# Designing a minibinder for a Myxococcota periplasmic heavy metal sensor

The target, a periplasmic heavy metal sensor from Myxococcota: MRGGRRRMLGMLFERLDTTASQEKVIAAAVDELREAMAAHRGELRRTRADVAAATRSPSFDETRLGELFARHDEALTAMRKEVVGALAKVHAVLDDRQRERLADMMEGEGFFRGFGGRGAHWEQGEGGDHWDRDERGERGERGERGERGERRSGPPWA

The starting binder: SRRERAFRWAQAFLQSIALFLAGALYTHEIPDILLAFMDPDASDDDMDRAYERYRRVKRRLAQ

Structure prediction before any mutation:
């Protein structure tokens, strides 16, 4: 069912305590970014296919490989510029406290730690529902089937 | 819970942005992860798949 992005953005907005006006700007920035990045995606796929083909060849020219990488790097640079542009739009509409919260999330601050540590408050407000899924099923499924590094890491994901 | 799930998606999206700008990877994986999180038609399962791809990329970077 659709709505996954809406729920993701809704959680971001809840965490930042955004106003409706700020949310419109941020959602539009996300839409614009997606569109701009999608325009470059084909180039990245072509470059990878070309490198794979060159790897199969017994006589690939190093100059040819350099040209392929240059085109690939141009696409990545263009995408990075679009990401910076979107971040600038978001930054411009947030106040200092919202910016700090955004930065904290980017650095890996956990769901519960963002509430400052008061017991009642960090009880997730109603979400107190732990947790049929988050406890084991969700993590176990994705972490235990093929990967396992999750619990060995102190910081969540930096 | 549904709220924790959505939080993980939001954080993974933001961290994928940070990794992309830092130049940690020059592969298609991070741009594709970002595009998946930004897809307005994404289902919750699509978001979970994007999250798992993010987790694999982060694990590789920790090596």
């Amino acid at each position: 069912m659709r709505g996954g992005r809406r729920r993701m953005l809704g959680m971001l907005f809840e965490r930042l305590d955004t106003t409706a006006s700020q949310e419109k700007v941020i959602a539009a920035a996300v839409d614009e970014l997606r569109e701009a990045m999608a325009a470059h995606r084909g180039e990245l796929r072509r470059t990878r296919a070309d490198v794979a083909a060159a790897t199969r060849s017994p006589s690939f020219d190093e100059t040819r490989l350099g040209e392929l990488f240059a085109r690939h790097d141009e696409a990545l640079t263009a995408m990075r510029k679009e990401v910076v542009g979107a971040l600038a739009k978001v930054h411009a509409v947030l106040d200092d406290r919202q910016r700090e919260r955004l930065a904290d999330m980017m650095e890996g601050e956990g769901f519960f730690r963002g509430f400052g540590g008061r017991g009642a408050h960090w009880e997730q407000g109603e979400g107190g529902d732990h947790w049929d899924r988050d406890e084991r099923g969700e993590r176990g499924e994705r972490g235990e089937r093929g990967e396992r590094g999750e619990r060995r890491s102190g910081p969540p994901w930096a | 819970s549904r709220r924790e799930r959505a939080f993980r998606w939001a954080q993974a999206f933001l961290q994928s942005i940070a990794l992309f700008l830092a130049g940690a990877l020059y592969t298609h994986e991070i741009p594709d992860i970002l595009l998946a999180f930004m897809d307005p038609d994404a289902s919750d399962d699509d978001m979970d798949r994007a999250y798992e791809r993010y987790r694999r990329v982060k694990r590789r970077l920790a090596q």

Every structure here, and the effect of every mutation, is inferred by computation rather than measured.

## 1. What's the predicted binding outcome of G23Y?

A reduction relative to the reference, our best design so far, which remains the starting binder. Glycine and tyrosine alike only graze target R80, but the binder repositions and loses contacts with target L44 and V84. The loop holding this position may need glycine's flexibility.

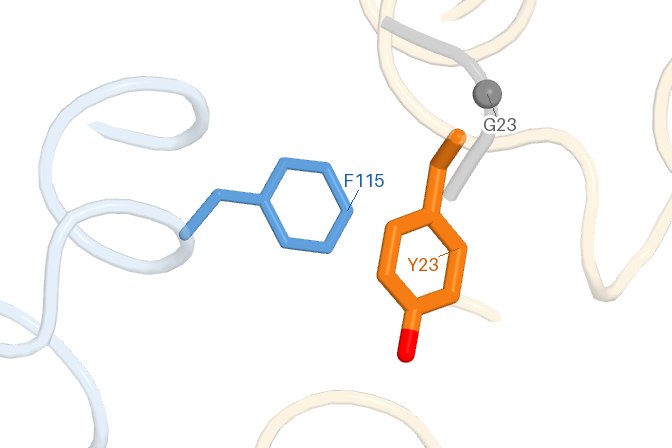
G23Y near target F115, with the old side chain in gray, the new one in orange and target residues in blue. Each close-up shows one of several predicted models, with close polar atoms joined by dashes; the text goes by what most predictions agree on, which may be fewer bonds.

## 2. Is M38W expected to bind better or worse than the reference?

Far worse, so methionine stays. In the binder's second helix, M38 nestles against target V30, L33 and R34 and hydrogen-bonds to the backbone of target R5. The mutant cannot be placed reliably, perhaps because a rigid indole won't fit where a flexible chain did.

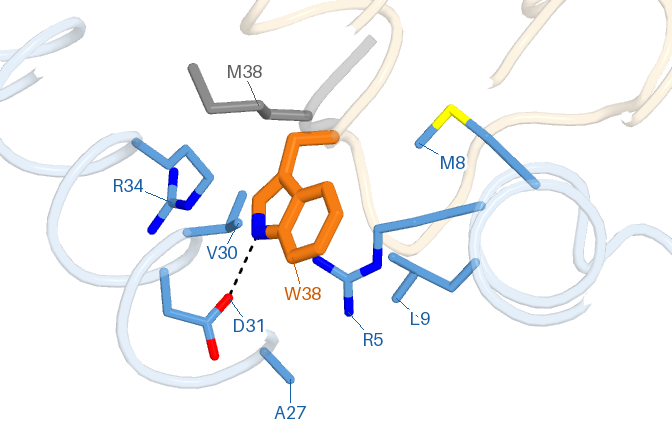
M38W with target R5, M8, V30 and R34.

## 3. Could you tell me whether E4R improves predicted affinity?

No, it holds steady, and E4 stays. Arginine keeps this first-helix position against target F111 and F112 and adds target W131. With either charge tolerated, the side chain's hydrocarbon stem may be what meets these rings.

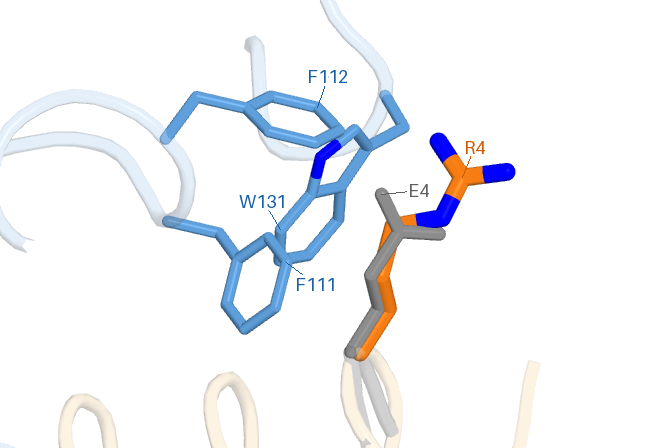
E4R with target F111, F112 and W131.

## 4. What does F7W do to modelled binding?

Nothing meaningful, so the reference stands. Tryptophan preserves the first helix's contacts with target M11, R15 and M105, but gives up target G110 and F111 as the binder resettles. Either aromatic seems to serve.

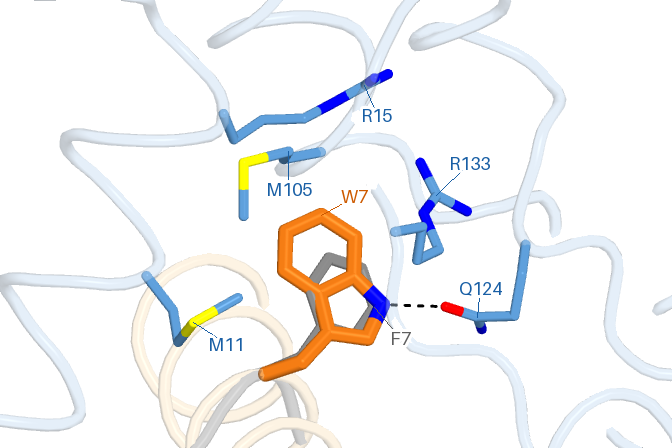
F7W with target M11, R15 and M105.

## 5. Should a mutant with Q15K, S43G and R59N bind better or worse?

Neither: the prediction is about the same, and none is kept. In the first helix, K15 still rests against target M106 but lacks glutamine's hydrogen bond to its backbone. Loop residue G43 trades packing for a backbone hydrogen bond with target M1, while N59 in the third helix drops a faint contact with target E150. These effects may be small or may cancel.

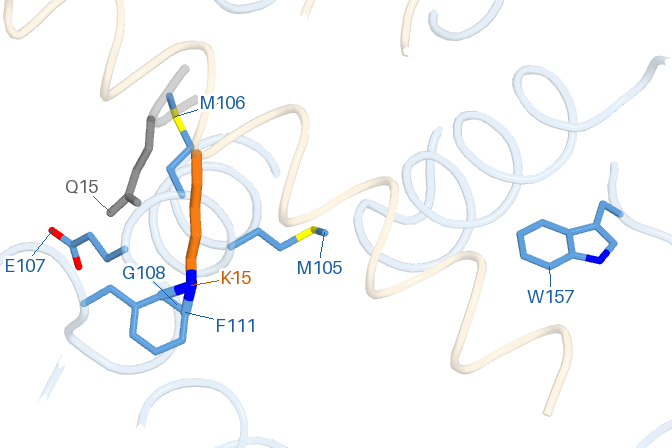
Q15K with target M105, M106, E107 and G108.

## 6. Do T27I, M47L and R55E together improve predicted affinity?

No, it drops, and all are discarded. The binder's third-helix M47 lay against target G4, R5 and M8, whereas leucine reaches only G4. I27, in the second helix, newly brushes target L76 and R80, and position 55 stays clear of the target. The thinner packing is a possible cause, but this mutant cannot separate the three.

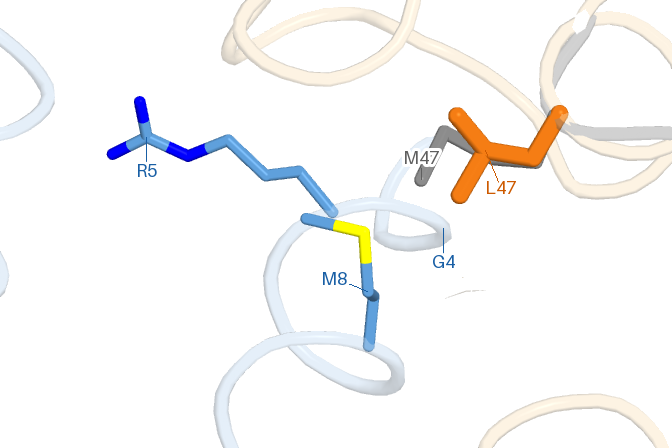
M47L with target G4, R5 and M8.

## 7. What's the computed outcome of E4D, L21I and E52L?

A reduction, leaving the reference unchanged. The shorter D4 no longer reaches target F111 and F112. Further along the first helix, I21 retains target V83 and V84 but loses R80, and third-helix L52 only skims target W131 and D132. Lost packing may outweigh the contacts gained as the binder moves.

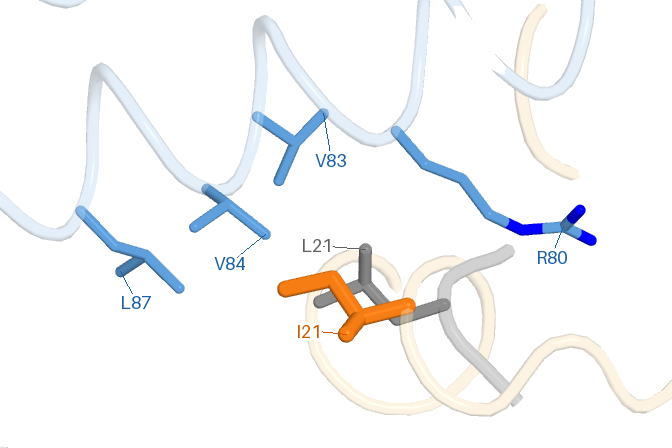
L21I with target R80, V83, V84 and L87.

## 8. Is R59Y predicted to bind better or worse?

Better, and it becomes the reference. The contacts don't explain why. The third-helix arginine only grazed target E150, tyrosine has no lasting partner, and the binder even loses a hydrogen bond to target R80 and a contact with target V84.

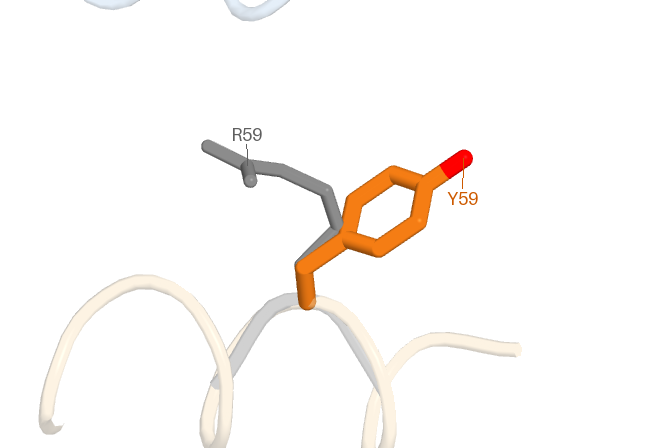
R59Y, with no target residue close enough to draw.

## 9. Would Q11A, P31I and R55E raise the modelled affinity?

Yes, it improves, and all three carry forward. In the second helix, proline touched target L44 and M79, while isoleucine sits against M37 and M79. Nearby, binder H28 now meets target L44 and hydrogen-bonds to target H72.

In the first helix, A11 gives up glutamine's hydrogen bond to the backbone of target M105, and binder Q15 takes it over. E55 makes no contact. Isoleucine plausibly suits those greasy methionines and restores a backbone NH to the helix, but the credit belongs to the trio.

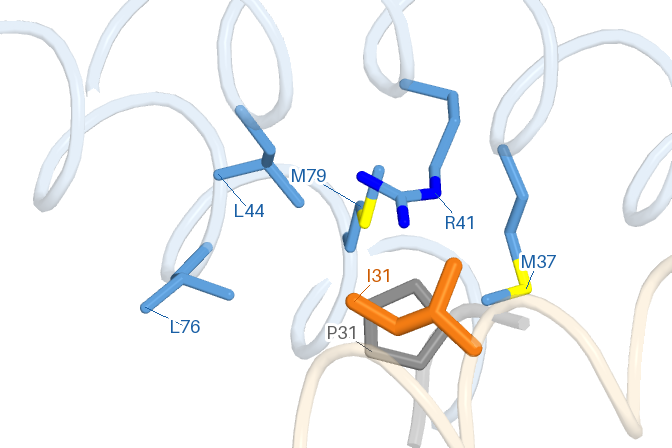
P31I with target M37, R41, L44, L76 and M79.

## 10. What's the predicted effect of E4A, Q15M and D44H?

A large reduction, so none is adopted. Binder E4 has no regular partner in the current reference, but Q15 bonds to the backbone of target M105, and third-helix D44 forms a salt bridge with target R7. Methionine and histidine are poor substitutes for those polar roles. The mutant has no trustworthy placement, however, so the cause is uncertain.

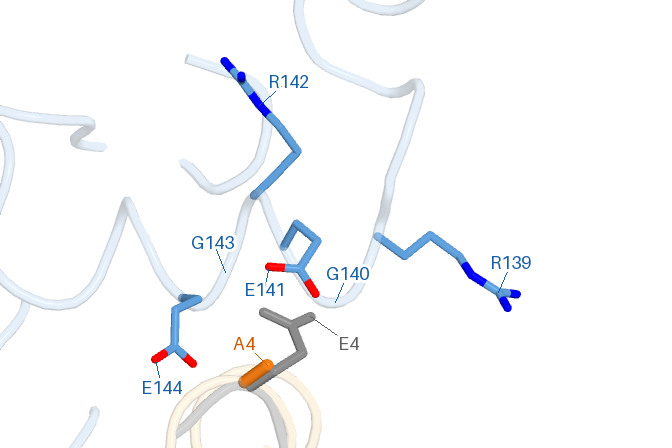
E4A laid onto the reference's pose, near target R139 through E144.

## 11. Should K58R bind better or worse than the reference?

Neither, by the prediction, and K58 stays. The binder shifts, but this third-helix position keeps its positive charge and engages the target in neither form.

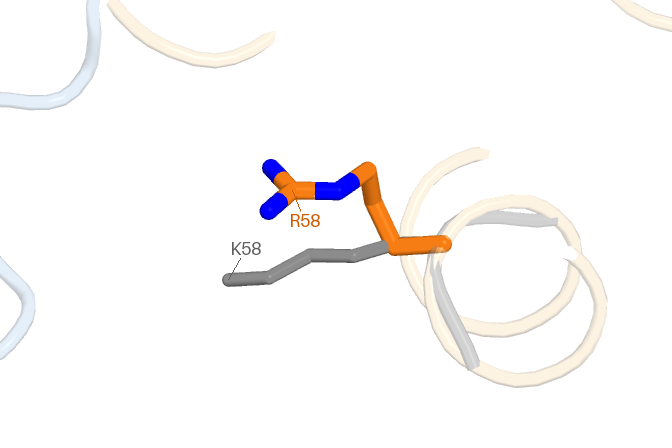
K58R, with no target residue within drawing range.

## 12. Are R8Y, L19G and D44G expected to improve affinity?

No, it falls sharply, and the reference holds. Binder Y8 finds new contacts with target F111 and P156, but G44 cannot form the salt bridge with target R7. The binder moves, losing its hydrogen bonds to target M105 and H72. Position 19 has no target partner either way, though placing glycine in both the first and third helices may loosen the fold.

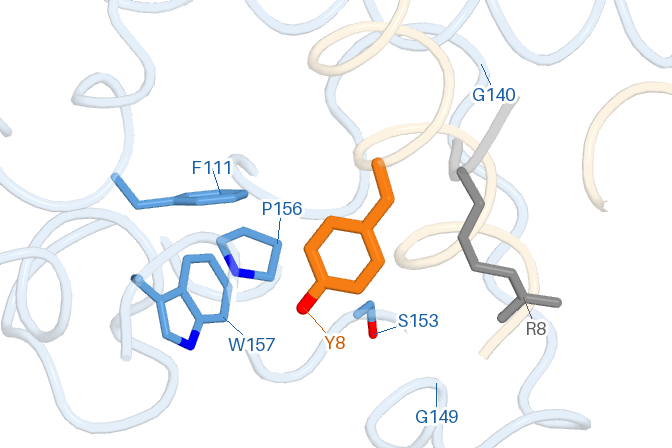
R8Y with target F111, P156 and W157.

## 13. What's the modelled binding outcome of A22S?

An improvement, making this mutant the reference. Neither residue at this first-helix position holds a target contact. Elsewhere, binder F7 gains target W122, binder L21 regains target V84, and binder A62 meets target F115. The benefit appears indirect, and it is unclear how the hydroxyl produces it.

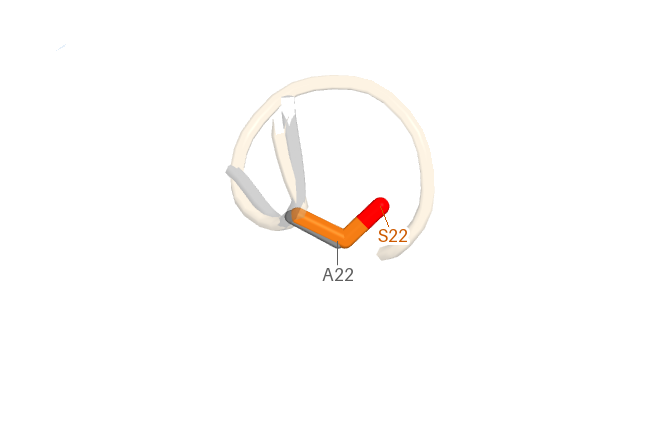
A22S, with no target residue near enough to show.

## 14. Does L21E come out better or worse in predicted binding?

Neither, it's about the same, and leucine is retained. Glutamate still lies against target R80 and V83 but loses V84 as the binder adjusts. The neighboring arginine may make an acid tolerable at the edge of this hydrophobic patch, although no salt bridge appears.

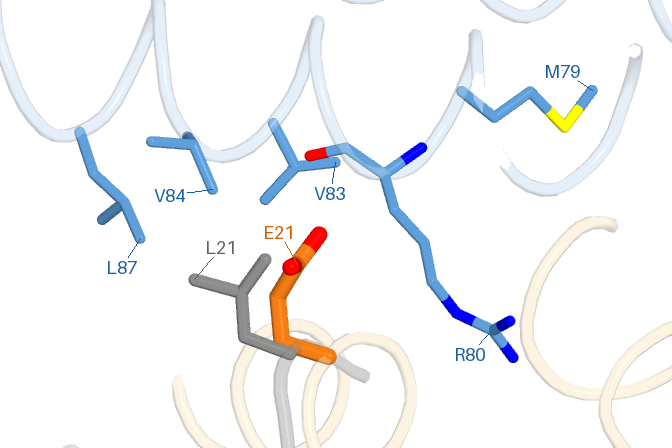
L21E with target R80, V83 and V84.

## 15. Can D39T improve the computed affinity?

No, it is steady, so D39 remains. This loop aspartate paired with target R34 in the starting design, but now only brushes target R5 and R34, as does threonine. Its charge seems dispensable.

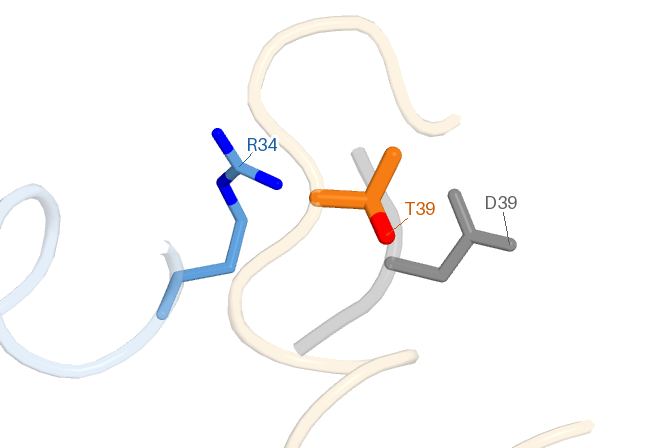
D39T beside target R34.

## 16. What do R8T, F20V and D39M do to predicted binding?

They reduce it greatly, and all are dropped. The first helix's F20 spread across target M79, R80 and V83. Valine keeps only the V83 packing, plus a backbone hydrogen bond with R80, and binder I17 slips off target L87. T8 loses a glancing contact with target W122, and M39 remains peripheral. The missing ring is the likeliest cause, though it is not tested alone.

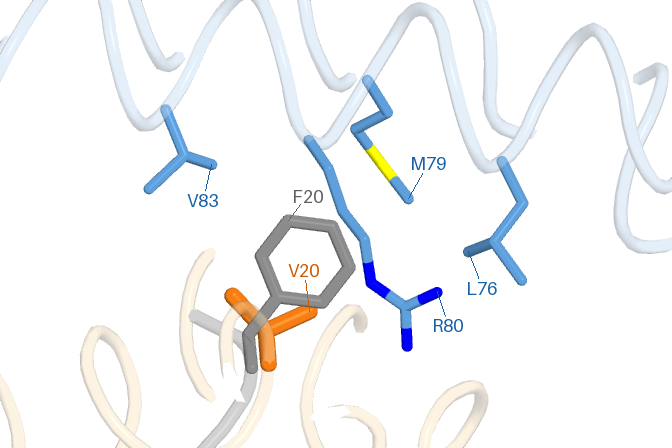
F20V with target L76, M79, R80 and V83.

## 17. Is M47L by itself expected to bind better or worse?

Neither, and M47 stays. This time leucine touches both target G4 and M8, losing only R5. That casts doubt on M47L as the cause of mutant 6's decline. Since R55E also appears in an improved design, suspicion falls on T27I, although the reference has changed since then.

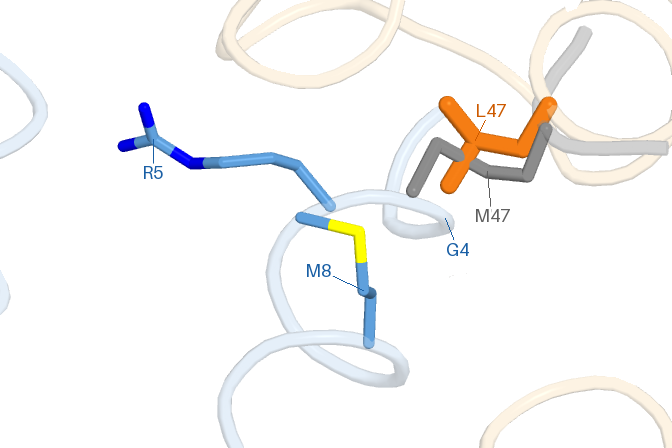
M47L with target G4, R5 and M8.

## 18. Does L61Y improve affinity in the prediction?

No, it drops steeply, so leucine is kept. Near the end of the third helix, L61 just reaches target F115, and tyrosine makes no lasting contact. The binder shifts and loses packing with target W122 and F115. L21E and D39T lose the same packing without penalty, so the contacts don't account for this result.

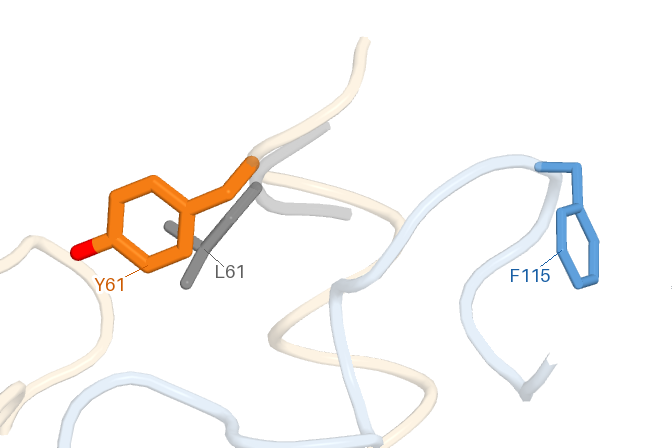
L61Y near target F115.

## 19. What's the predicted outcome of R2A, L14Y and D32L?

A reduction, and none is carried forward. In the first helix, binder L14 sat among target L102, M105 and M106. Tyrosine instead meets target L12, M105 and F111, and binder I17 loses target L87. Second-helix L32 replaces a salt bridge to target R41 with simple packing. Removing binder R2 eases a like-charge encounter with target R7, but any benefit seems outweighed.

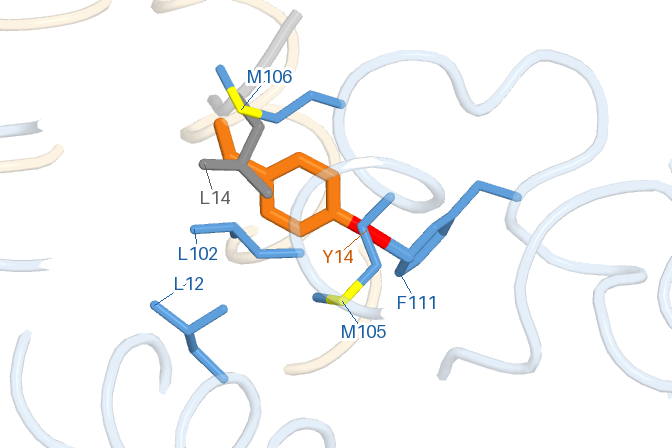
L14Y with target L12, L102, M105, M106 and F111.

## The final design and what this target wants

The best design is mutant 13, which carries Q11A, A22S, P31I, R55E and R59Y. It is predicted to bind far better than the start, with a confidently modelled interface.

Its sequence: SRRERAFRWAAAFLQSIALFLSGALYTHEIIDILLAFMDPDASDDDMDRAYERYERVKYRLAQ

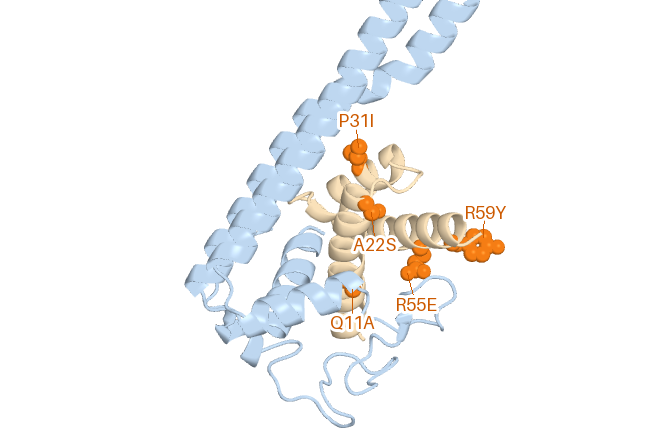
The final complex, with the target in pale blue, the binder in pale orange and the mutated side chains as orange spheres.

The predictions favor a broad hydrophobic face rich in contacts with the target's methionines. On the binder's first helix, that means an aromatic at 7 for target M11 and M105, leucine at 14 for target L102 and M106, isoleucine at 17 for target L87, and phenylalanine at 20 for target M79 and V83. On the second, binder I31, L34 and L35 gather around target M37, while flexible M38 fits against target V30 and L33. Binder W9, F13, F37 and M47 surround target M8.

Polar partners complete the modelled interface: binder D32 with target R41, binder D44 with target R7, binder H28 with target H72, and binder Q15 with the backbone of target M105. Many of these hydrophobic and polar preferences rest on contacts or grouped mutations rather than isolated tests.

Binder positions 4, 21, 39 and 47 tolerate some substitution, and S22 and Y59 are favored despite making no direct contact. The predictions argue most clearly against tryptophan at 38 and tyrosine at 23 or 61. More tentatively, they discourage shrinking F20, enlarging L14, putting glycine into helices, or removing the acids at 32 and 44.